Side-chain swaps in an antibody Fv against a DUF433 protein

The target is a DUF433 domain-containing protein from Cyanobacteriota: MTIAELRTQLLALTPAEKAEAIQTLIQTLDNGSLGITKTPGVCGGDACIANTRIPLWSVINYRRLGAGDRMILEAFPYLTAADLVNVWAYAEAHPEEIERAIQENEEIMQGDEED

Starting Fv, numbered sequentially along each chain: VH: EVQLVQSGAEVKKPGASVKVSCKASGYYFKFHLMYWVRQAPGQGLEWIGEIFPRSGETNFNEKFKSRATLTVDTSTSTAYLELSSLRSEDTAVYYCARGWGPGYWGQGTLVTVSS VL: DIQMTQSPSSLSASVGDRVTITCKASQNVYKSLAWFQQKPGKAPKGLIYSYSNLFSGVPSRFSGSGSGTDFTLTISSLQPEDFATYYCQQDLSVPVTFGQGTKVEIK

The predicted pose of the binder on its target:
Amino acid sequence: MTIAELRTQLLALTPAEKAEAIQTLIQTLDNGSLGITKTPGVCGGDACIANTRIPLWSVINYRRLGAGDRMILEAFPYLTAADLVNVWAYAEAHPEEIERAIQENEEIMQGDEED
Amino acid sequence: EVQLVQSGAEVKKPGASVKVSCKASGYYFKFHLMYWVRQAPGQGLEWIGEIFPRSGETNFNEKFKSRATLTVDTSTSTAYLELSSLRSEDTAVYYCARGWGPGYWGQGTLVTVSS
Amino acid sequence: DIQMTQSPSSLSASVGDRVTITCKASQNVYKSLAWFQQKPGKAPKGLIYSYSNLFSGVPSRFSGSGSGTDFTLTISSLQPEDFATYYCQQDLSVPVTFGQGTKVEIK
């Protein structure tokens, strides 16, 4: 099926069917995942800004320390303002994943094991 | 302002080890990737590896993986490169640089390996 | 590994000349392409990031262009302080790799 054929079918949907199709497609794109990728061997498989190897949790830590967007963009010259919007959207949609990645990086650095 | 200040020049014999330091200031050292790069006399730039200071996680150029060790001391914002089993071809200027768009480089450390 | 090939390896030019240096990546590097200037005895200095954006304090006679695998550094009117060696670098994947360098010499 070509994309042109699919467009014809999508435009023929009822409003309710269009809403369901949008919800399904958003979930297959991992809603909030626009511009974010996970690649084995890149950033340890952590979420990164697409087409870079900059992990989201590094950018998020700058923000947690009080950095504004301008300071963050100066620190990460490969990023754009649009990339930051994608980072914030991803963090909002995947809060447990992001917190886990931050915690895992702290635990590696400390090397300690809890009983 | 971002600064990377490296330790002084070293003269070593073949088979010895060298440890070069790089003290960072003016940014969030813990949350930003650090590169190590070298340049042999009359040659181009060669990436040795990188360390992420928060986690201690590293990636290496395979050429150096068996002989290079990267560490950090986050309390002093200092990165270290240790290169063991030195050979005459390891004679080079060694640089630290801030990763993910490295506009900031240390001043370089000349390591001379001679018998 | 992503190989970075610069062309030419050296060139001679006069003050006021337009200079063009090319960098070819063996794979798509997207926006993770930077250019550096290095003078003898000095650390490299960042010129361009994201293939076309100037680092702060870099004169506007420097420009970068390209996409994907093919990138160009241009100096629109060469100045005496521009005689140096220029490197491209990809930072998309490890190992991070540099072009072999282009030496710009006075004619």

Every structure here is computed, and every verdict on binding comes from a prediction of the interface, not a measurement.

1. Swapping VL Leu33 to Val is predicted to be neutral. This CDR-L1 residue only grazes target Tyr78, and the shorter valine does the same, so there seems to be little contact to lose. The starting design remains the running best.

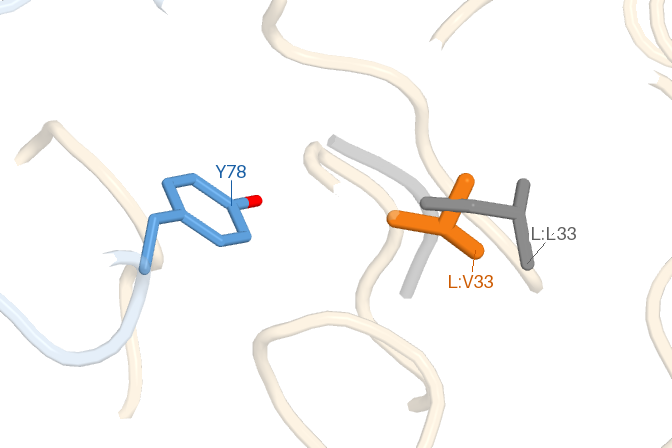
VL Leu33 to Val beside target Tyr78, with the old side chain gray, the new one orange and target residues blue. These views use one predicted model apiece and draw its polar contacts as dashes; the text goes by what most predictions agree on, which may be fewer bonds.

2. VL Leu92 to Tyr, in CDR-L3, is predicted to be tolerated, with no gain in rank. The ring lies against target loop residues Asn51 and Thr52, just as leucine does. Elsewhere, VH Tyr28 picks up a hydrogen bond to the backbone of target Leu65, to no evident benefit. The swap is not kept.

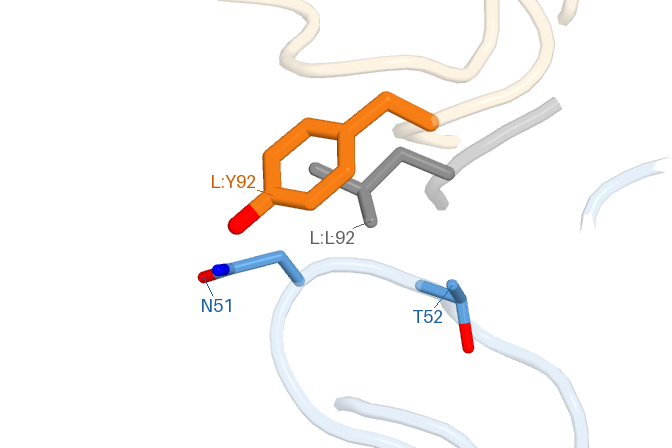
VL Leu92 to Tyr, with target Asn51 and Thr52.

3. A mutant combining VH Leu33 to Ala, VL Tyr49 to Lys and VL Asp91 to Tyr ranks worse. It cannot be placed reliably on the target, so only the old contacts offer clues. Framework residue VL Tyr49 rests on target Pro77 and Tyr78, while VL Asp91 holds target Arg53 through a salt bridge and a backbone hydrogen bond. VH Leu33 hardly reaches that arginine. Removing both an aromatic surface and a complementary charge is a plausible cause. All three swaps are dropped.

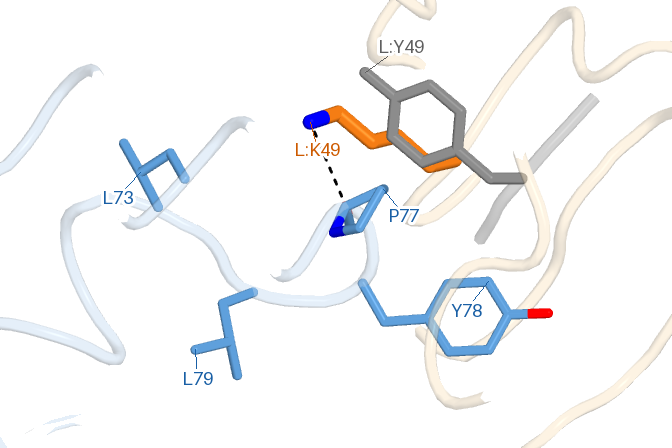
VL Tyr49 to Lys, with target Leu73, Pro77, Tyr78 and Leu79.

4. With VH Tyr28 to Phe, VH Phe52 to Met and VH Arg54 to Lys, the modelled interface improves. In CDR-H1, Phe28 still covers target Tyr62, Leu65 and Met71, a largely nonpolar patch that appears not to need the hydroxyl. In CDR-H2, flexible Met52 takes over the contact with target Trp57, and Lys54 preserves the salt bridge to target Glu106 while also reaching target Met109. That added packing may help, but no swap is tested alone. This mutant becomes the running best.

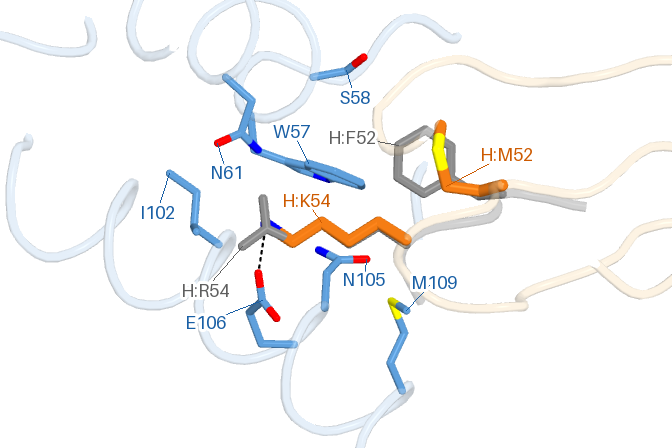
VH Arg54 to Lys and VH Phe52 to Met, with target residues including Trp57, Glu106 and Met109.

5. Pairing VH Phe31 to Tyr with VL Asp91 to Ser is predicted to be deleterious. VH Tyr31 gains a hydrogen bond to target Glu106 but stops packing against target Tyr62. VL Asp91 hydrogen-bonds to target Arg53 and Tyr78 in the running best, whereas serine merely brushes them. VH Tyr35 also loses its bond to target Arg53, and packing on target Asn105 and Thr52 falls away. The new bond apparently cannot offset these losses, and neither swap is kept.

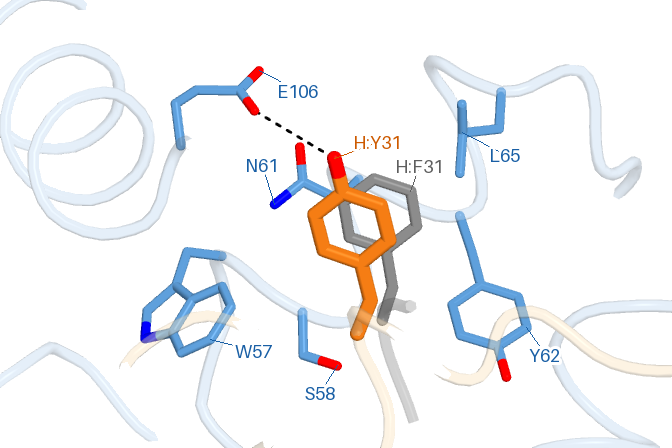
VH Phe31 to Tyr, with target residues including Asn61, Tyr62, Leu65 and Glu106.

6. The mutant carrying VH Glu50 to Gln and VH Arg98 to Asn ranks far worse. In the running best, Glu50 of CDR-H2 forms a salt bridge with target Arg53, and Arg98 of CDR-H3 forms one with target Glu74. Neutral amides can replace neither charge pair, which may explain the large drop, though the mutant gives no trustworthy model of the complex to check this against. Both charged residues stay.

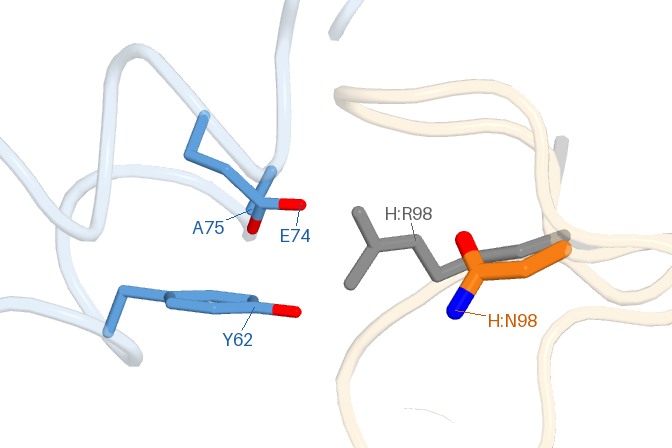
VH Arg98 to Asn near target Tyr62, Glu74 and Ala75, with the mutant laid onto the earlier design's pose.

7. VH Leu33 to Ile together with VH Gly101 to Asp underperforms in silico. Isoleucine, like leucine, scarcely meets target Arg53. In CDR-H3, Asp101 settles against target Pro77, which glycine only skims, and VH Pro102 reaches target Tyr78. However, VH Trp100 loses its hydrogen bond to the backbone of target Arg53, and VH Arg98 comes off target Ala75. Replacing the flexible glycine may distort the loop. The running best is unchanged.

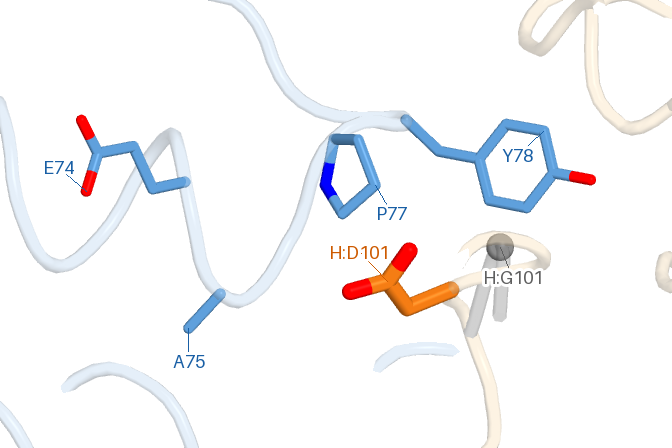
VH Gly101 to Asp, with target Glu74, Ala75, Pro77 and Tyr78.

8. On its own, VH Lys30 to Gly is predicted to be damaging. This CDR-H1 lysine has only a glancing contact with target Glu106, and glycine has no lasting one. The clearer losses lie elsewhere: the VH Lys54 salt bridge to target Glu106, and both the VH His32 hydrogen bond and the VH Arg98 packing at target Ala75. The lysine may therefore act indirectly, through loop shape or its charge near an acidic residue. It is retained.

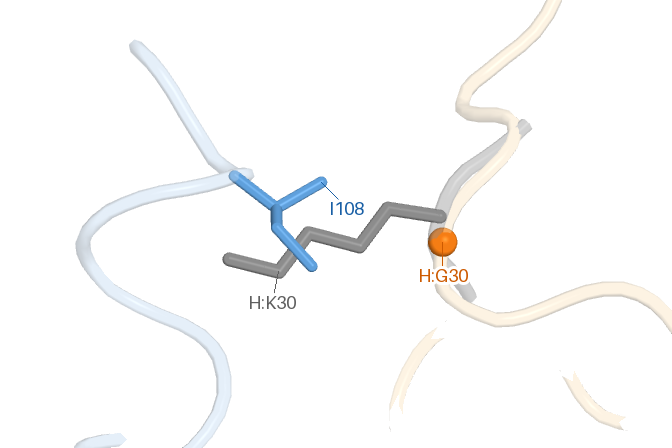
VH Lys30 to Gly and target Ile108, with the old binder laid onto the new pose.

9. The swaps VH Lys30 to Ser and VH Tyr104 to Gly give a mutant that ranks worse. Neither new residue keeps a stable contact with the target. The hydrogen bond from Tyr104 of CDR-H3 to target Glu74 disappears, and VH Arg98 again leaves target Ala75. Either swap could contribute, and the result fits a preference for lysine at VH position 30. Both are discarded.

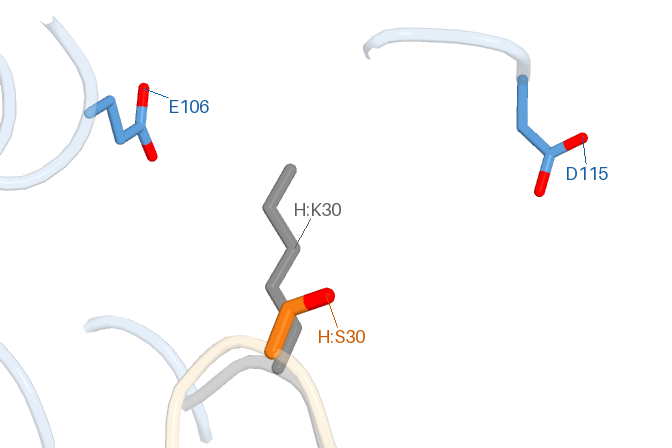
VH Lys30 to Ser, with target Glu106 and Asp115.

10. After VH Arg98 to Ser and VH Tyr104 to His, the modelled interface deteriorates. The original residues converge on target Glu74: arginine pairs with its charge and bonds to its backbone, and tyrosine adds a hydrogen bond. Serine and histidine make no persistent target contact, probably because they are too short to span the gap. The running best stands.

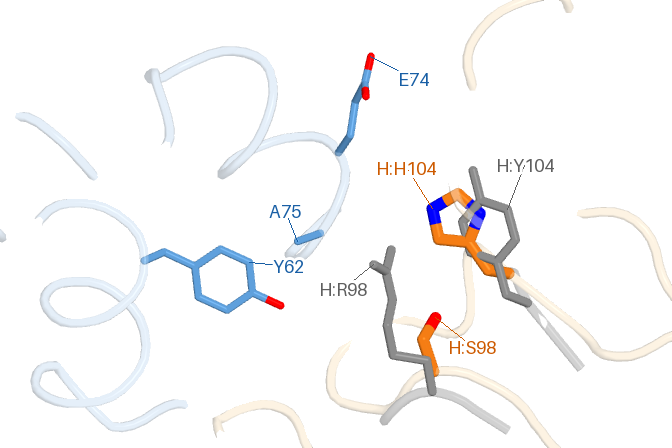
VH Arg98 to Ser and VH Tyr104 to His, with target Tyr62, Glu74 and Ala75.

11. VL Lys31 to Arg, in CDR-L1, is predicted to be advantageous. Lysine forms a salt bridge with target Asp83 and a hydrogen bond to the backbone of target Tyr78. Arginine keeps both and also lies against target Thr52 and Tyr78. Its broad, flat guanidinium group seems to add packing surface at no cost in charge. The gain belongs to this single swap, which joins the running best.

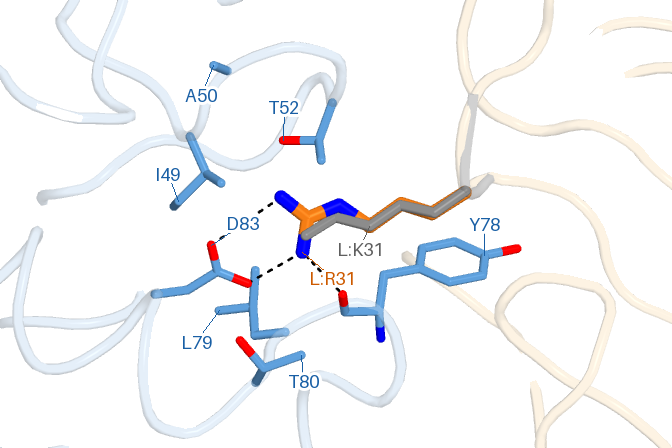
VL Lys31 to Arg, with target residues including Thr52, Tyr78 and Asp83.

12. A mutant with VH Ser55 to Asn and VL Leu33 to Phe outperforms the running best in silico. In CDR-H2, serine's contact with target Ile108 gives way to an amide that packs against and hydrogen-bonds to target Asn105. VL Phe33 remains at the fringe of target Tyr78, and VL Arg31 loses its packing on that tyrosine. The amide pairing is the more visible explanation, but an indirect effect of the phenylalanine cannot be excluded. Both swaps are carried forward.

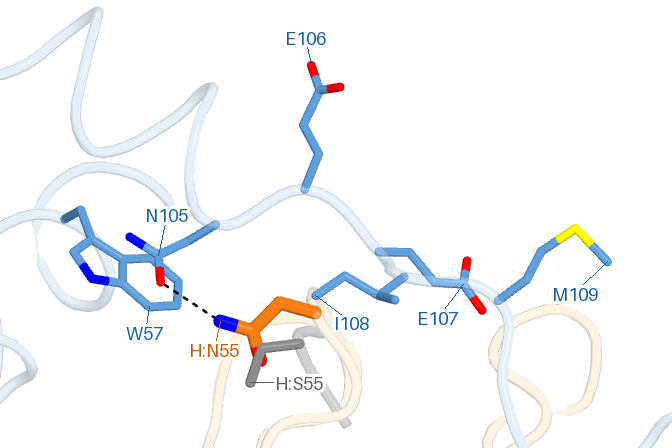
VH Ser55 to Asn, with target residues including Trp57, Asn105 and Ile108.

13. Changing VH Pro102 to Ser leaves the ranking about the same. The CDR-H3 proline has no consistent target contact, and serine only skims target Ala75 and Pro77. VH Arg98 loses its hydrogen bond to the backbone of target Glu74, with no clear net penalty. Proline stays in the running best.

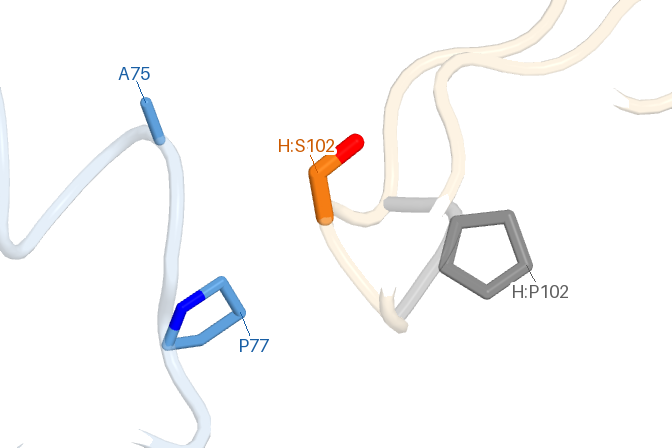
VH Pro102 to Ser, with target Ala75 and Pro77.

14. Together, VH Phe31 to Ser and VL Ser32 to Arg are predicted to be severely damaging. VH Ser31 hydrogen-bonds to target Ser58 and Asn61 and still meets target Tyr62, but the ring's packing on target Asn61 and Leu65 is gone. VL Arg32 extends from target Tyr78 to Thr52. Meanwhile, target Glu74 loses its bonds to VH Arg98 and its packing with VH Tyr104. Lost nonpolar cover, a shift forced by the bulky arginine, or both could be responsible. The mutant is set aside.

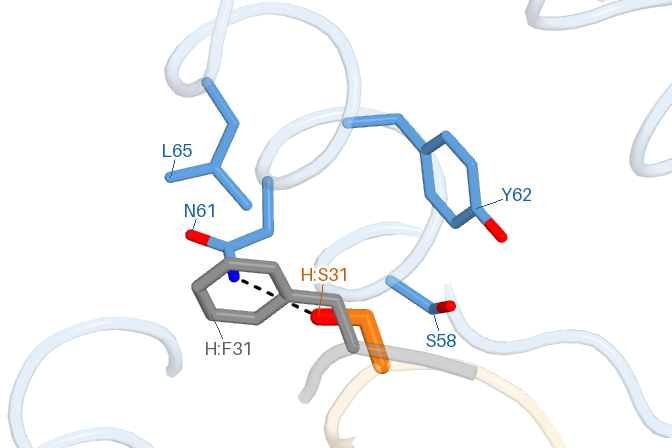
VH Phe31 to Ser, with target Ser58, Asn61, Tyr62 and Leu65.

15. With VH Tyr104 to Gln and VL Ser32 to Tyr, the modelled interface deteriorates sharply. Glutamine fails to hold target Glu74, and VH Arg98 loses its bond to that residue's backbone. VL Tyr32 adds packing on target Asn51 and Thr52, but VL Asp91 trades its hydrogen bonds to target Arg53 and Tyr78 for a salt bridge with that arginine. A large residue at VL position 32 again accompanies rearranged polar contacts, which suggests crowding, although it is never tested alone. Neither swap is kept.

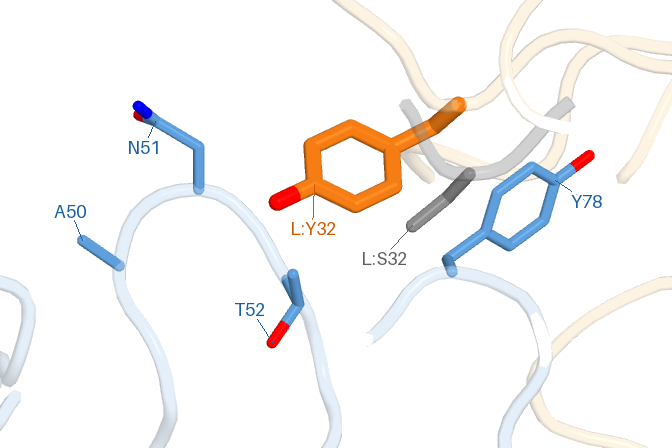
VL Ser32 to Tyr, with target Ala50, Asn51, Thr52 and Tyr78.

16. The combination of VH Arg98 to Phe and VL Phe55 to Leu ranks worse. VH Phe98 cannot reproduce arginine's salt bridge or hydrogen bond with target Glu74 and hardly reaches target Ala75. VH Tyr104 lets go of the same glutamate. In CDR-L2, leucine loses the contact that the ring makes with target Pro77. New packing of VH Trp100 on target Arg53 apparently does not compensate, and both swaps are dropped.

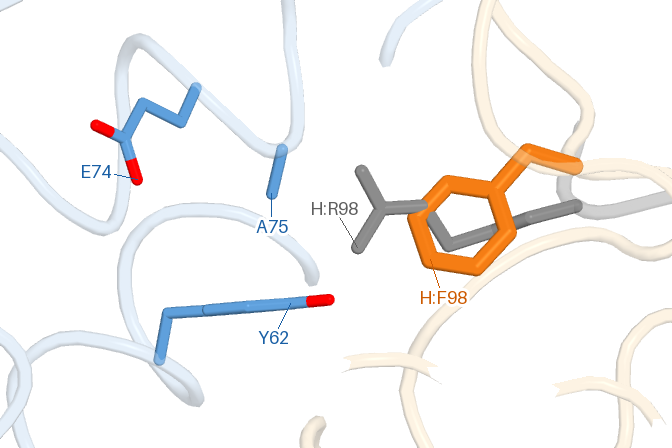
VH Arg98 to Phe, with target Tyr62, Glu74 and Ala75.

The best design overall is mutant 12, which ranks far better than the start and has a confidently predicted interface. It carries VH Tyr28 to Phe, Phe52 to Met, Arg54 to Lys and Ser55 to Asn, plus VL Lys31 to Arg and Leu33 to Phe.

Final sequence: VH: EVQLVQSGAEVKKPGASVKVSCKASGYFFKFHLMYWVRQAPGQGLEWIGEIMPKNGETNFNEKFKSRATLTVDTSTSTAYLELSSLRSEDTAVYYCARGWGPGYWGQGTLVTVSS VL: DIQMTQSPSSLSASVGDRVTITCKASQNVYRSFAWFQQKPGKAPKGLIYSYSNLFSGVPSRFSGSGSGTDFTLTISSLQPEDFATYYCQQDLSVPVTFGQGTKVEIK

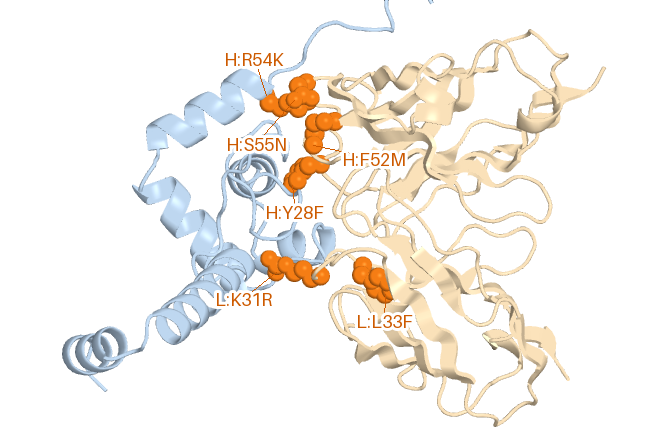
The whole final complex, with the target pale blue, the binder pale orange and side chains that differ from the start as orange spheres.

Against this target, the predictions favor nonpolar cover on the helices: VH Phe28 and Phe31 over target Tyr62 and Leu65, and VH Met52 on target Trp57. The target's loops suit aromatic rings, with VH Trp100 against target Ile54, Pro55 and Phe76, and VL Tyr49 and Phe55 at target Pro77.

They also favor matched charges supported by hydrogen bonds. Target Arg53 takes VH Glu50, VH Tyr35 and the backbone of VL Asp91, while target Glu74 takes VH Arg98 and Tyr104. Target Asp83 pairs with VL Arg31, the only predicted gain traced to a single swap. Near target Asn105 and Glu106, the preferred design has a basic residue at VH position 54 and an amide at 55.

The predictions argue against stripping the charge from VH Glu50, VH Arg98 or VL Asp91, replacing VH Phe31, Gly101 or Tyr104, or enlarging VL Ser32, though all these cautions come from combined swaps. They also favor keeping VH Lys30 despite its slight contact. An added local contact is best avoided when it comes at the expense of the bonds around target Arg53 and Glu74.